Binder variants against an SCP2 sterol-binding domain-containing protein from Salipaludibacillus

Target sequence: METLLYSAINDMSQQEQASQLLKKYDIKVKLTCEDRVWYLDFQQSAVNVIQAVEEHEVAVFISGDEEVITHLLKGEDFLLAMSKRGDLIADGALKYLLWLEALFYLYYPKKSH

Starting antibody, heavy-chain and light-chain variable domains: VH: QVQLVQSGAEVKKPGSSVKVSCKASGGTDDVGVISWVRQAPGQGLEWMGWIMVFLSFSNYAQKFQGRVIITADESSNTAYMELNSLKSEDTAVYYCAKLRYEEDSERRNYYIDGLDIWGQGTMVTVSS VL: DIVLTQTPLSLPVSLGDQASISCRSSQSLEDSNGYIYLHWYLQKPGQSPKLLIYKVSNRASGVPDRFSGSGSGTDFTLKISRVEAEDLGVYFCSQLTYNYTTTFGAGTKLELK

The two are predicted to dock like this:
Amino acid sequence: METLLYSAINDMSQQEQASQLLKKYDIKVKLTCEDRVWYLDFQQSAVNVIQAVEEHEVAVFISGDEEVITHLLKGEDFLLAMSKRGDLIADGALKYLLWLEALFYLYYPKKSH
Amino acid sequence: QVQLVQSGAEVKKPGSSVKVSCKASGGTDDVGVISWVRQAPGQGLEWMGWIMVFLSFSNYAQKFQGRVIITADESSNTAYMELNSLKSEDTAVYYCAKLRYEEDSERRNYYIDGLDIWGQGTMVTVSS
Amino acid sequence: DIVLTQTPLSLPVSLGDQASISCRSSQSLEDSNGYIYLHWYLQKPGQSPKLLIYKVSNRASGVPDRFSGSGSGTDFTLKISRVEAEDLGVYFCSQLTYNYTTTFGAGTKLELK
Repeated sequence: METLLYSAINDMSQQEQASQLLKKYDIKVKLTCEDRVWYLDFQQSAVNVIQAVEEHEVAVFISGDEEVITHLLKGEDFLLAMSKRGDLIADGALKYLLWLEALFYLYYPKKSH
Repeated sequence: QVQLVQSGAEVKKPGSSVKVSCKASGGTDDVGVISWVRQAPGQGLEWMGWIMVFLSFSNYAQKFQGRVIITADESSNTAYMELNSLKSEDTAVYYCAKLRYEEDSERRNYYIDGLDIWGQGTMVTVSS
Repeated sequence: DIVLTQTPLSLPVSLGDQASISCRSSQSLEDSNGYIYLHWYLQKPGQSPKLLIYKVSNRASGVPDRFSGSGSGTDFTLKISRVEAEDLGVYFCSQLTYNYTTTFGAGTKLELK
């Protein structure tokens, strides 16, 4: 999990389409994977893991077990579909949820069509 | 409530291209995902692709890959579908349609469950 | 690619009849968590399609309770308990997957005898 998360963060800024999407919004995301918590700071076209922040500063909350979060980070499923099925909990404004969905889909593996 | 208004009917020659517009108005800020669907005269519905308008992020049906280009202009809340190398079998009504979002106000969560708002359709006739 | 097969392709009725339309998928529309991506649309003469039933059995806003949907796996059914003149038109089943790809059945024309 941890290795995949840091790899995802690093690769988002290097993948051309994903890096363009990073320009769209500046938000903080709380990612809870079982008993581990990660704060993602999307700011100034970059994303970094940061220390704990005040809950009111978080725009999106995502919570799931390791298997589910791994599928999300690998772009193997769409965030809103996973939330609809109850695989994970995602709470945030629609625009931010769709944006994260696109980022995770674009950054990771080559999509064979 | 959201409305989708499409550009007017077009008559085209084989080998040319057509670009149909779909303007969203009158609703929430988040149009989300717009799909393009066509219907040849007397035939069924055929999905062509989708776009996340505010991200200009699109995906295409395999049949249309290489011939369709779906784009958007977020500032005007408008999606576009361009179909190239037109043939007579491309004669159809072209629809844009919005994915249904089901809002959970308690959790600010959304569910996507089909195409609930449709444009009026744009007839494209391809004839020599 | 998923193929949806509708039967019948034409359904002649008298007003007040019960009507039943079948949709069969080439593969299960049920994901690993039981979510089923099957929807129904009605296209009245000269009009755009309109969402009628979503997620197998949920009526869209404004759809009368004489419409009901059922099914699982690969076999789905739309029923109209008492056909009214406003119900005439073409019915399409459709699937919409987690990545928003969409397939339609060929349609069933509900028409007067």

Structures and binding effects in this document are all inferred by computation; none has been observed in an experiment.

1. If the light-chain p.Asp31Lys variant were made, would it lose grip on the target? (Residues are counted sequentially along each chain.) Prediction: Yes, its grip would be expected to loosen, so the starting design remains the baseline. In the baseline, Asp31, in CDR-L1, packs against target Arg85 and forms a salt bridge with it. With Lys31, the model settles on no trustworthy placement. A likely reason is charge: lysine would repel Arg85 where aspartate attracts it.

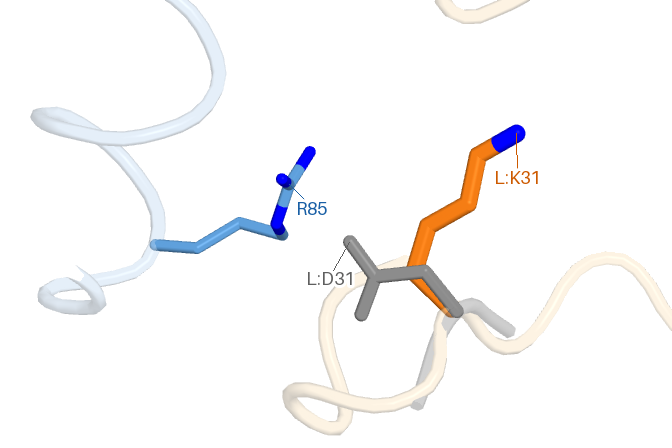
Light-chain p.Asp31Lys laid onto the earlier design's pose, with the old side chain gray, the new one orange and target Arg85 blue. Only one of the repeated predictions is pictured each time, with dashes for its possible hydrogen bonds; some don't hold up in repeat predictions, and the text doesn't count them.

2. Does heavy-chain p.Tyr101Pro/p.Tyr110Arg make this antibody a weaker binder of the target? Prediction: No, binding is modelled as about unchanged, and the baseline stays. Both residues are in CDR-H3. Tyr101 packs on target Leu94 and Leu98, whereas Pro101 only grazes Leu94. Tyr110 packs on Ala93 and Leu94; Arg110 instead packs on Leu97 and hydrogen-bonds with Ser83, Ala90 and the backbone of Gly92. The new polar contacts may offset the lost aromatic packing, but the pair cannot be separated.

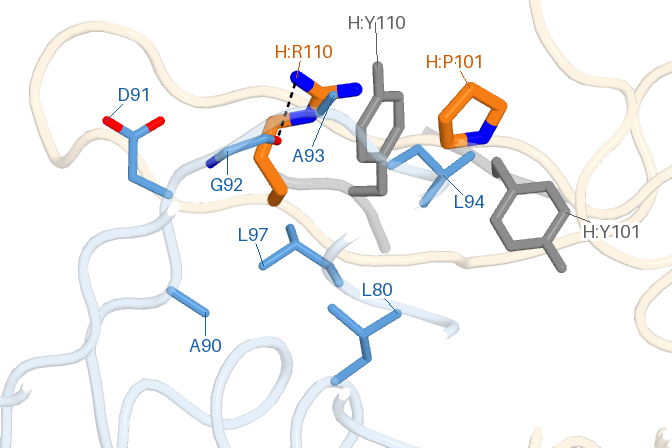
Heavy-chain p.Tyr101Pro/p.Tyr110Arg, with target Leu80, Ala90, Asp91, Gly92, Ala93, Leu94 and Leu97.

3. If you can, please tell me: with the heavy-chain p.Gly32Glu variant, does the antibody become less sticky toward the target? Prediction: No, it is expected to become stickier, and this variant is the new baseline. Gly32, in CDR-H1, hardly meets target Leu98; Glu32 packs on Leu94 and Leu98. Elsewhere, heavy-chain Asp113 loses its salt bridge with Lys84, and light-chain Asp31 loses its own with Arg85. The larger side chain may help by covering more surface, though a charged residue is not an obvious partner for leucines.

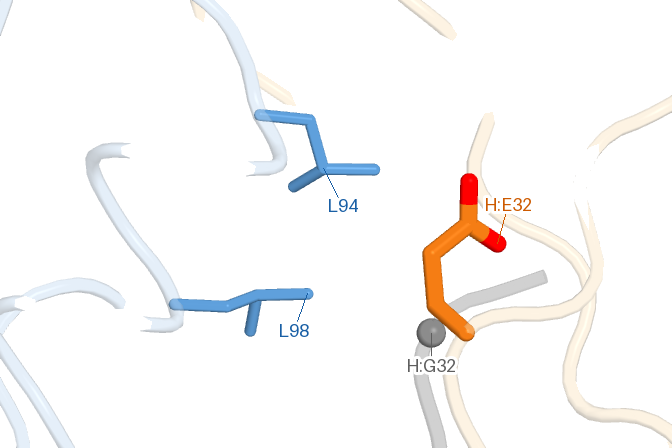
Heavy-chain p.Gly32Glu, with target Leu94 and Leu98.

4. Is the variant combining heavy-chain p.Ile112Pro with light-chain p.Asn33Asp a poorer binder of the target than the baseline? Prediction: Yes, a poorer binder by the model's estimate, so the baseline stays. Ile112, in CDR-H3, has no steady target contact, and Pro112 scarcely reaches Lys84. In CDR-L1, Asn33 skims Arg85 and Gly86, while Asp33 packs on Lys84, a partner of opposite charge. Light-chain Tyr100 loses its packing on Phe78 and Glu101. These contacts do not settle which mutation is responsible.

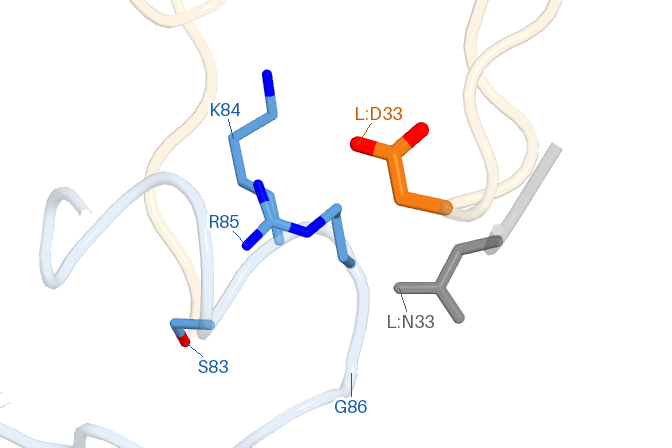
Light-chain p.Asn33Asp, with target Ser83, Lys84, Arg85 and Gly86.

5. Is heavy-chain p.Glu32Ala together with light-chain p.Glu30Asp a neutral change as far as binding goes? Prediction: Yes, roughly neutral in the model, and the baseline is kept. Glu32 packs on target Leu94 and Leu98; the shorter Ala32 just brushes Leu98. Light-chain residue 30, in CDR-L1, has no steady target contact before or after. The lost packing therefore seems to cost little, which cautions against crediting variant 3 to that packing alone.

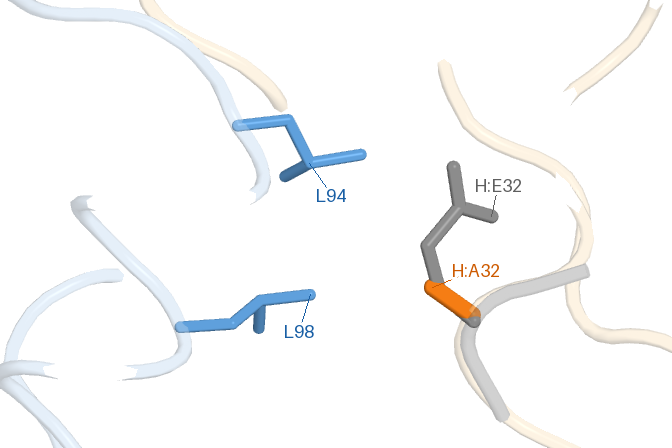
Heavy-chain p.Glu32Ala, with target Leu94 and Leu98.

6. If the heavy-chain p.Arg107Gly/p.Arg108Gly variant were made, would it lose grip on the target? Prediction: Yes, its grip would be expected to loosen, leaving the baseline in place. In CDR-H3, Arg107 lightly touches target Asp91 and Arg108 packs on it. Gly107 makes no steady contact, and Gly108 only skims Ala90 and Asp91. Removing two positive charges beside an acidic residue probably weakens the attraction, though the two mutations were not tested apart.

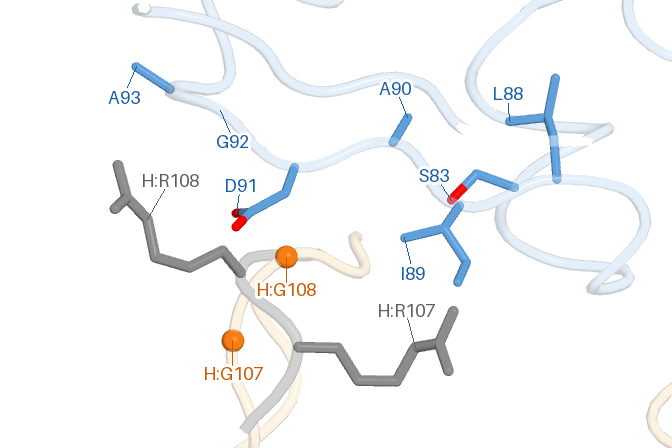
Heavy-chain p.Arg107Gly/p.Arg108Gly, with target Ser83, Leu88, Ile89, Ala90, Asp91, Gly92 and Ala93.

7. Does light-chain p.Asn33Tyr/p.Tyr37Glu make this antibody a weaker binder of the target? Prediction: No, a stronger one by computation, and it becomes the baseline. Both positions are in CDR-L1. Asn33 has only slight contact with target Arg85 and Gly86, while Tyr33 packs on Gly86. Tyr37 just touches Lys84; Glu37 packs on it and forms a salt bridge. Opposite charges offer a plausible reason for part of the gain, but the two mutations' shares are unknown.

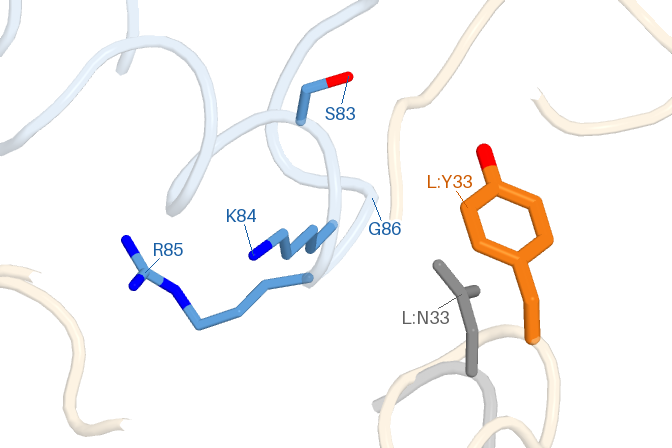
Light-chain p.Asn33Tyr, with target Ser83, Lys84, Arg85 and Gly86.

8. If you can, please tell me: with heavy-chain p.Leu55Val and light-chain p.Tyr100Lys, does the antibody become less sticky toward the target? Prediction: No, it is modelled as about equally sticky, and the baseline stays. In CDR-H2, Val55 keeps the packing on target Leu21 but loses Trp99. In CDR-L3, Tyr100 packs on Phe78 and Glu101 and hydrogen-bonds to Glu101; Lys100 replaces all this with a salt bridge to Glu101. That opposite-charge pairing may compensate for the lost packing.

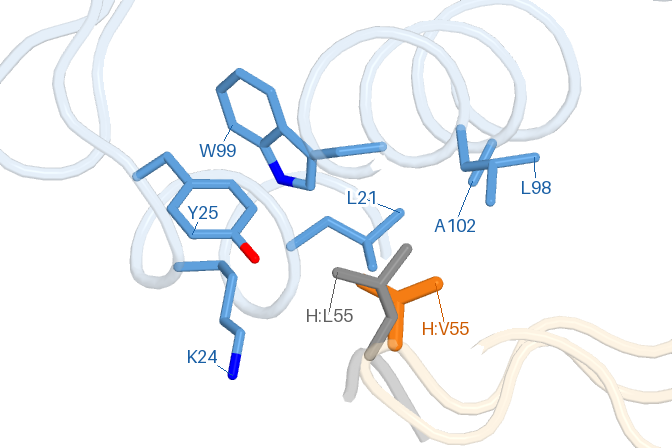
Heavy-chain p.Leu55Val, with target Leu21, Lys24, Tyr25, Leu98, Trp99 and Ala102.

9. Is the heavy-chain p.Phe57Tyr/p.Tyr110Arg variant a poorer binder of the target than the baseline? Prediction: Yes, a far poorer one in the model, so the baseline stands. In CDR-H2, Phe57 packs on target Ala102 and Leu106; Tyr57 keeps Ala102, loses Leu106, and gains packing and a hydrogen bond with Glu101. In CDR-H3, Arg110 loses Tyr110's packing on Leu97. The whole pose shifts, and heavy-chain Glu32 leaves Leu94 and Leu98. More polar side chains may suit this greasy surface less well, but neither mutation can be blamed alone.

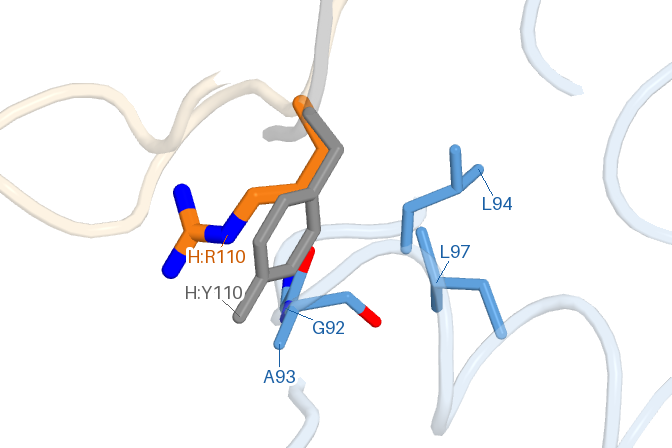
Heavy-chain p.Tyr110Arg, with the old binder laid onto the new pose and target Gly92, Ala93, Leu94 and Leu97.

10. Is heavy-chain p.Tyr110Asp together with light-chain p.Tyr100Asn a neutral change as far as binding goes? Prediction: No, it is expected to be detrimental, and the baseline remains. Tyr110 packs on target Leu94 and Leu97 and hydrogen-bonds to the backbone of Gly92 and Leu94; Asp110 keeps only the Leu94 contacts. Asn100 still packs on Phe78 and hydrogen-bonds to Glu101, but no longer packs on Glu101. The pose also shifts. Smaller side chains probably cover less of the target, with the shares unresolved.

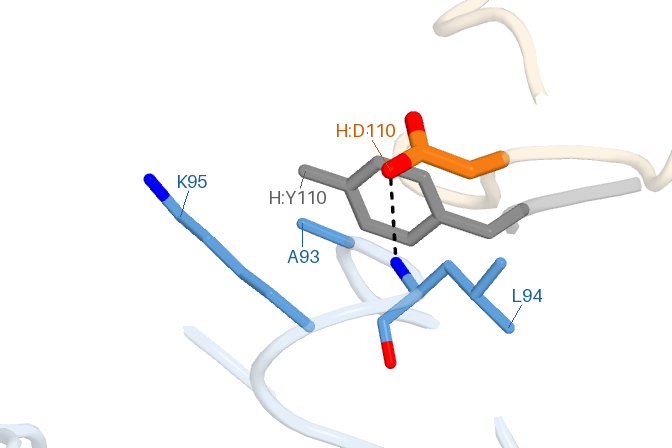
Heavy-chain p.Tyr110Asp, with the old binder laid onto the new pose and target Ala93, Leu94 and Lys95.

11. If the light-chain p.Asp31Glu/p.Ile36Pro variant were made, would it lose grip on the target? Prediction: No, its grip would be expected to tighten by a large margin, making it the new baseline. Both residues are in CDR-L1, yet neither does much directly: Asp31 grazes target Lys84, Glu31 grazes Arg85, and residue 36 has no steady contact before or after. Elsewhere, heavy-chain Asp104 gains a salt bridge with Lys84, and light-chain Tyr33 moves from Gly86 to Ala81. These indirect changes may contribute, but the contacts do not fully explain the size of the gain.

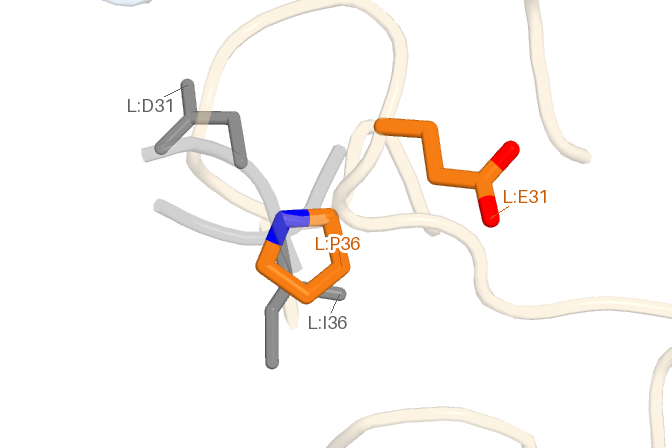
Light-chain p.Asp31Glu/p.Ile36Pro, with the old binder laid onto the new pose and no target residue close enough to be drawn.

12. Does light-chain p.Tyr33Asp make this antibody a weaker binder of the target? Prediction: Yes, much weaker by computation, so the baseline holds. Tyr33 packs on target Ala81 and Lys84; Asp33 keeps only Lys84. Light-chain Glu37 gains a salt bridge with Lys84, while heavy-chain Asp104 loses its own. Light-chain Ser32 also loses its backbone hydrogen bond to Arg85. As the only mutation here, this ties the loss to position 33, where a small, charged residue probably cannot replace the aromatic ring's packing.

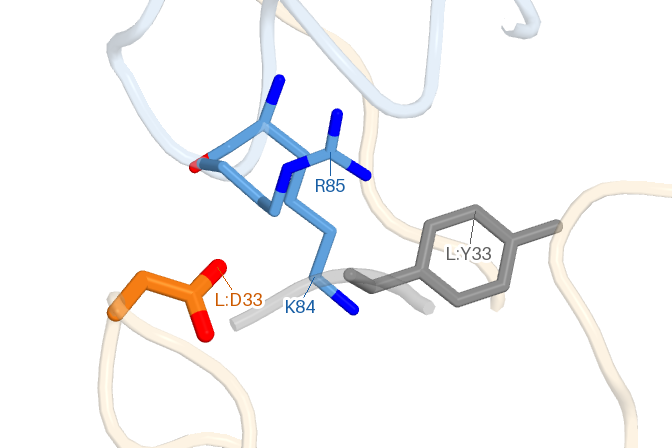
Light-chain p.Tyr33Asp, with the old binder laid onto the new pose and target Lys84 and Arg85.

13. If you can, please tell me: with the heavy-chain p.Leu55Lys/p.Ile112Gln variant, does the antibody become less sticky toward the target? Prediction: Yes, far less sticky in the model, and the baseline stays. Lys55 still packs on target Leu21 but loses Trp99. Gln112 gains a hydrogen bond to Lys84, where Ile112 had no steady contact. Heavy-chain Phe54 loses its backbone hydrogen bond to Lys24 and its packing on Lys95, and Asp104 loses its salt bridge with Lys84. A charged residue at 55 probably fits poorly against Leu21 and Trp99, though Gln112 may share the blame.

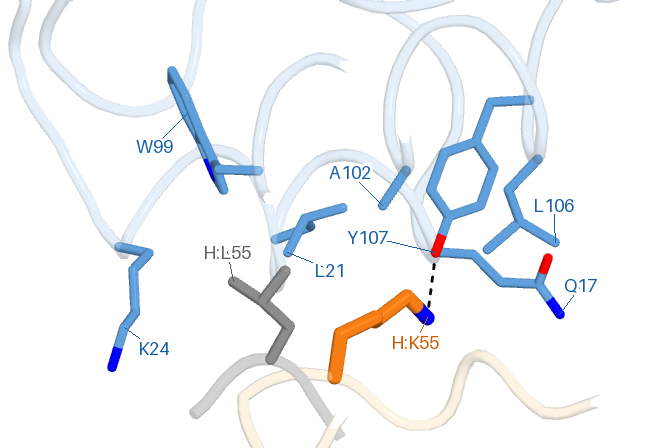
Heavy-chain p.Leu55Lys, with target Gln17, Leu21, Lys24, Trp99, Ala102, Leu106 and Tyr107.

14. Is the light-chain p.Glu31Asp/p.Tyr33Gly variant a poorer binder of the target than the baseline? Prediction: Yes, a far poorer one by the model's estimate, so the baseline is unchanged. Glu31 only skims target Arg85, and Asp31 has no steady contact. Tyr33 packs on Ala81 and Lys84, whereas Gly33 barely meets Lys84 and Arg85. The Asp104 salt bridge and the Ser32 hydrogen bond are lost again, as in variant 12. Glycine has no side chain to pack, a likely reason for much of the loss, though Glu31Asp may add to it.

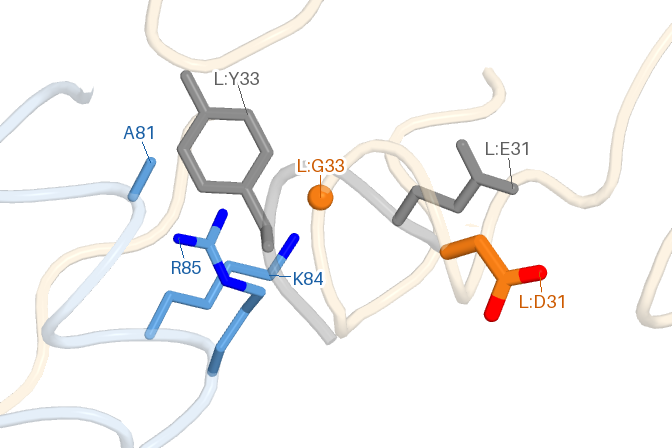
Light-chain p.Glu31Asp/p.Tyr33Gly, with target Ala81, Lys84 and Arg85.

The overall best is variant 11, predicted to bind far better than the starting design. It carries heavy-chain p.Gly32Glu and light-chain p.Asp31Glu/p.Asn33Tyr/p.Ile36Pro/p.Tyr37Glu.

Best design, heavy-chain and light-chain variable domains: VH: QVQLVQSGAEVKKPGSSVKVSCKASGGTDDVEVISWVRQAPGQGLEWMGWIMVFLSFSNYAQKFQGRVIITADESSNTAYMELNSLKSEDTAVYYCAKLRYEEDSERRNYYIDGLDIWGQGTMVTVSS VL: DIVLTQTPLSLPVSLGDQASISCRSSQSLEESYGYPELHWYLQKPGQSPKLLIYKVSNRASGVPDRFSGSGSGTDFTLKISRVEAEDLGVYFCSQLTYNYTTTFGAGTKLELK

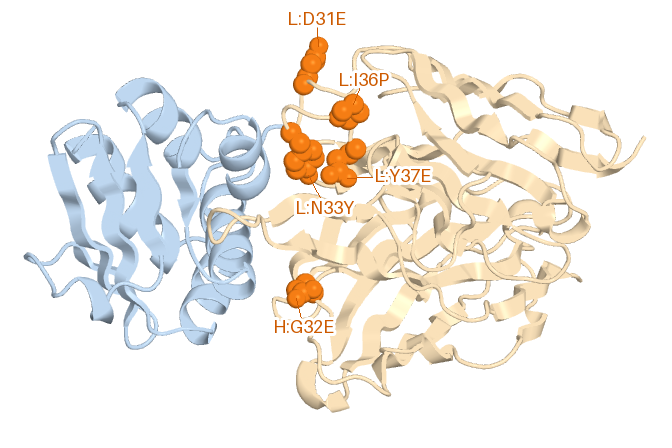
The whole final complex, with the target pale blue, the binder pale orange, and side chains that differ from the start as orange spheres.

What does this target want from a binder? The predictions favor greasy and aromatic heavy-chain residues against its helical surface: Phe54, Leu55 and Phe57 from CDR-H2, and Tyr101 and Tyr110 from CDR-H3, around Leu21, Leu94, Leu98, Trp99 and Leu106. At 55, valine appears tolerable, while lysine is best avoided. At 110, tyrosine is the safer choice: aspartate came with a loss, and arginine with one neutral and one very poor result, always alongside another mutation.

Light-chain position 33 gives the clearest lesson: keep tyrosine there, and avoid aspartate or glycine. Charge matters around it. Acidic side chains suit the neighborhood of Lys84 and Arg85, as with heavy-chain Asp104, and lysine at light-chain 31 is disfavored. Near Asp91, the predictions favor keeping the arginines at heavy-chain 107 and 108. Light-chain 100 can apparently meet Glu101 through either tyrosine or lysine. Heavy-chain 32 looks permissive, since alanine there did about as well as glutamate. The large gain with light-chain p.Asp31Glu/p.Ile36Pro is a reminder that residues with little target contact can still matter, for reasons the contacts leave open.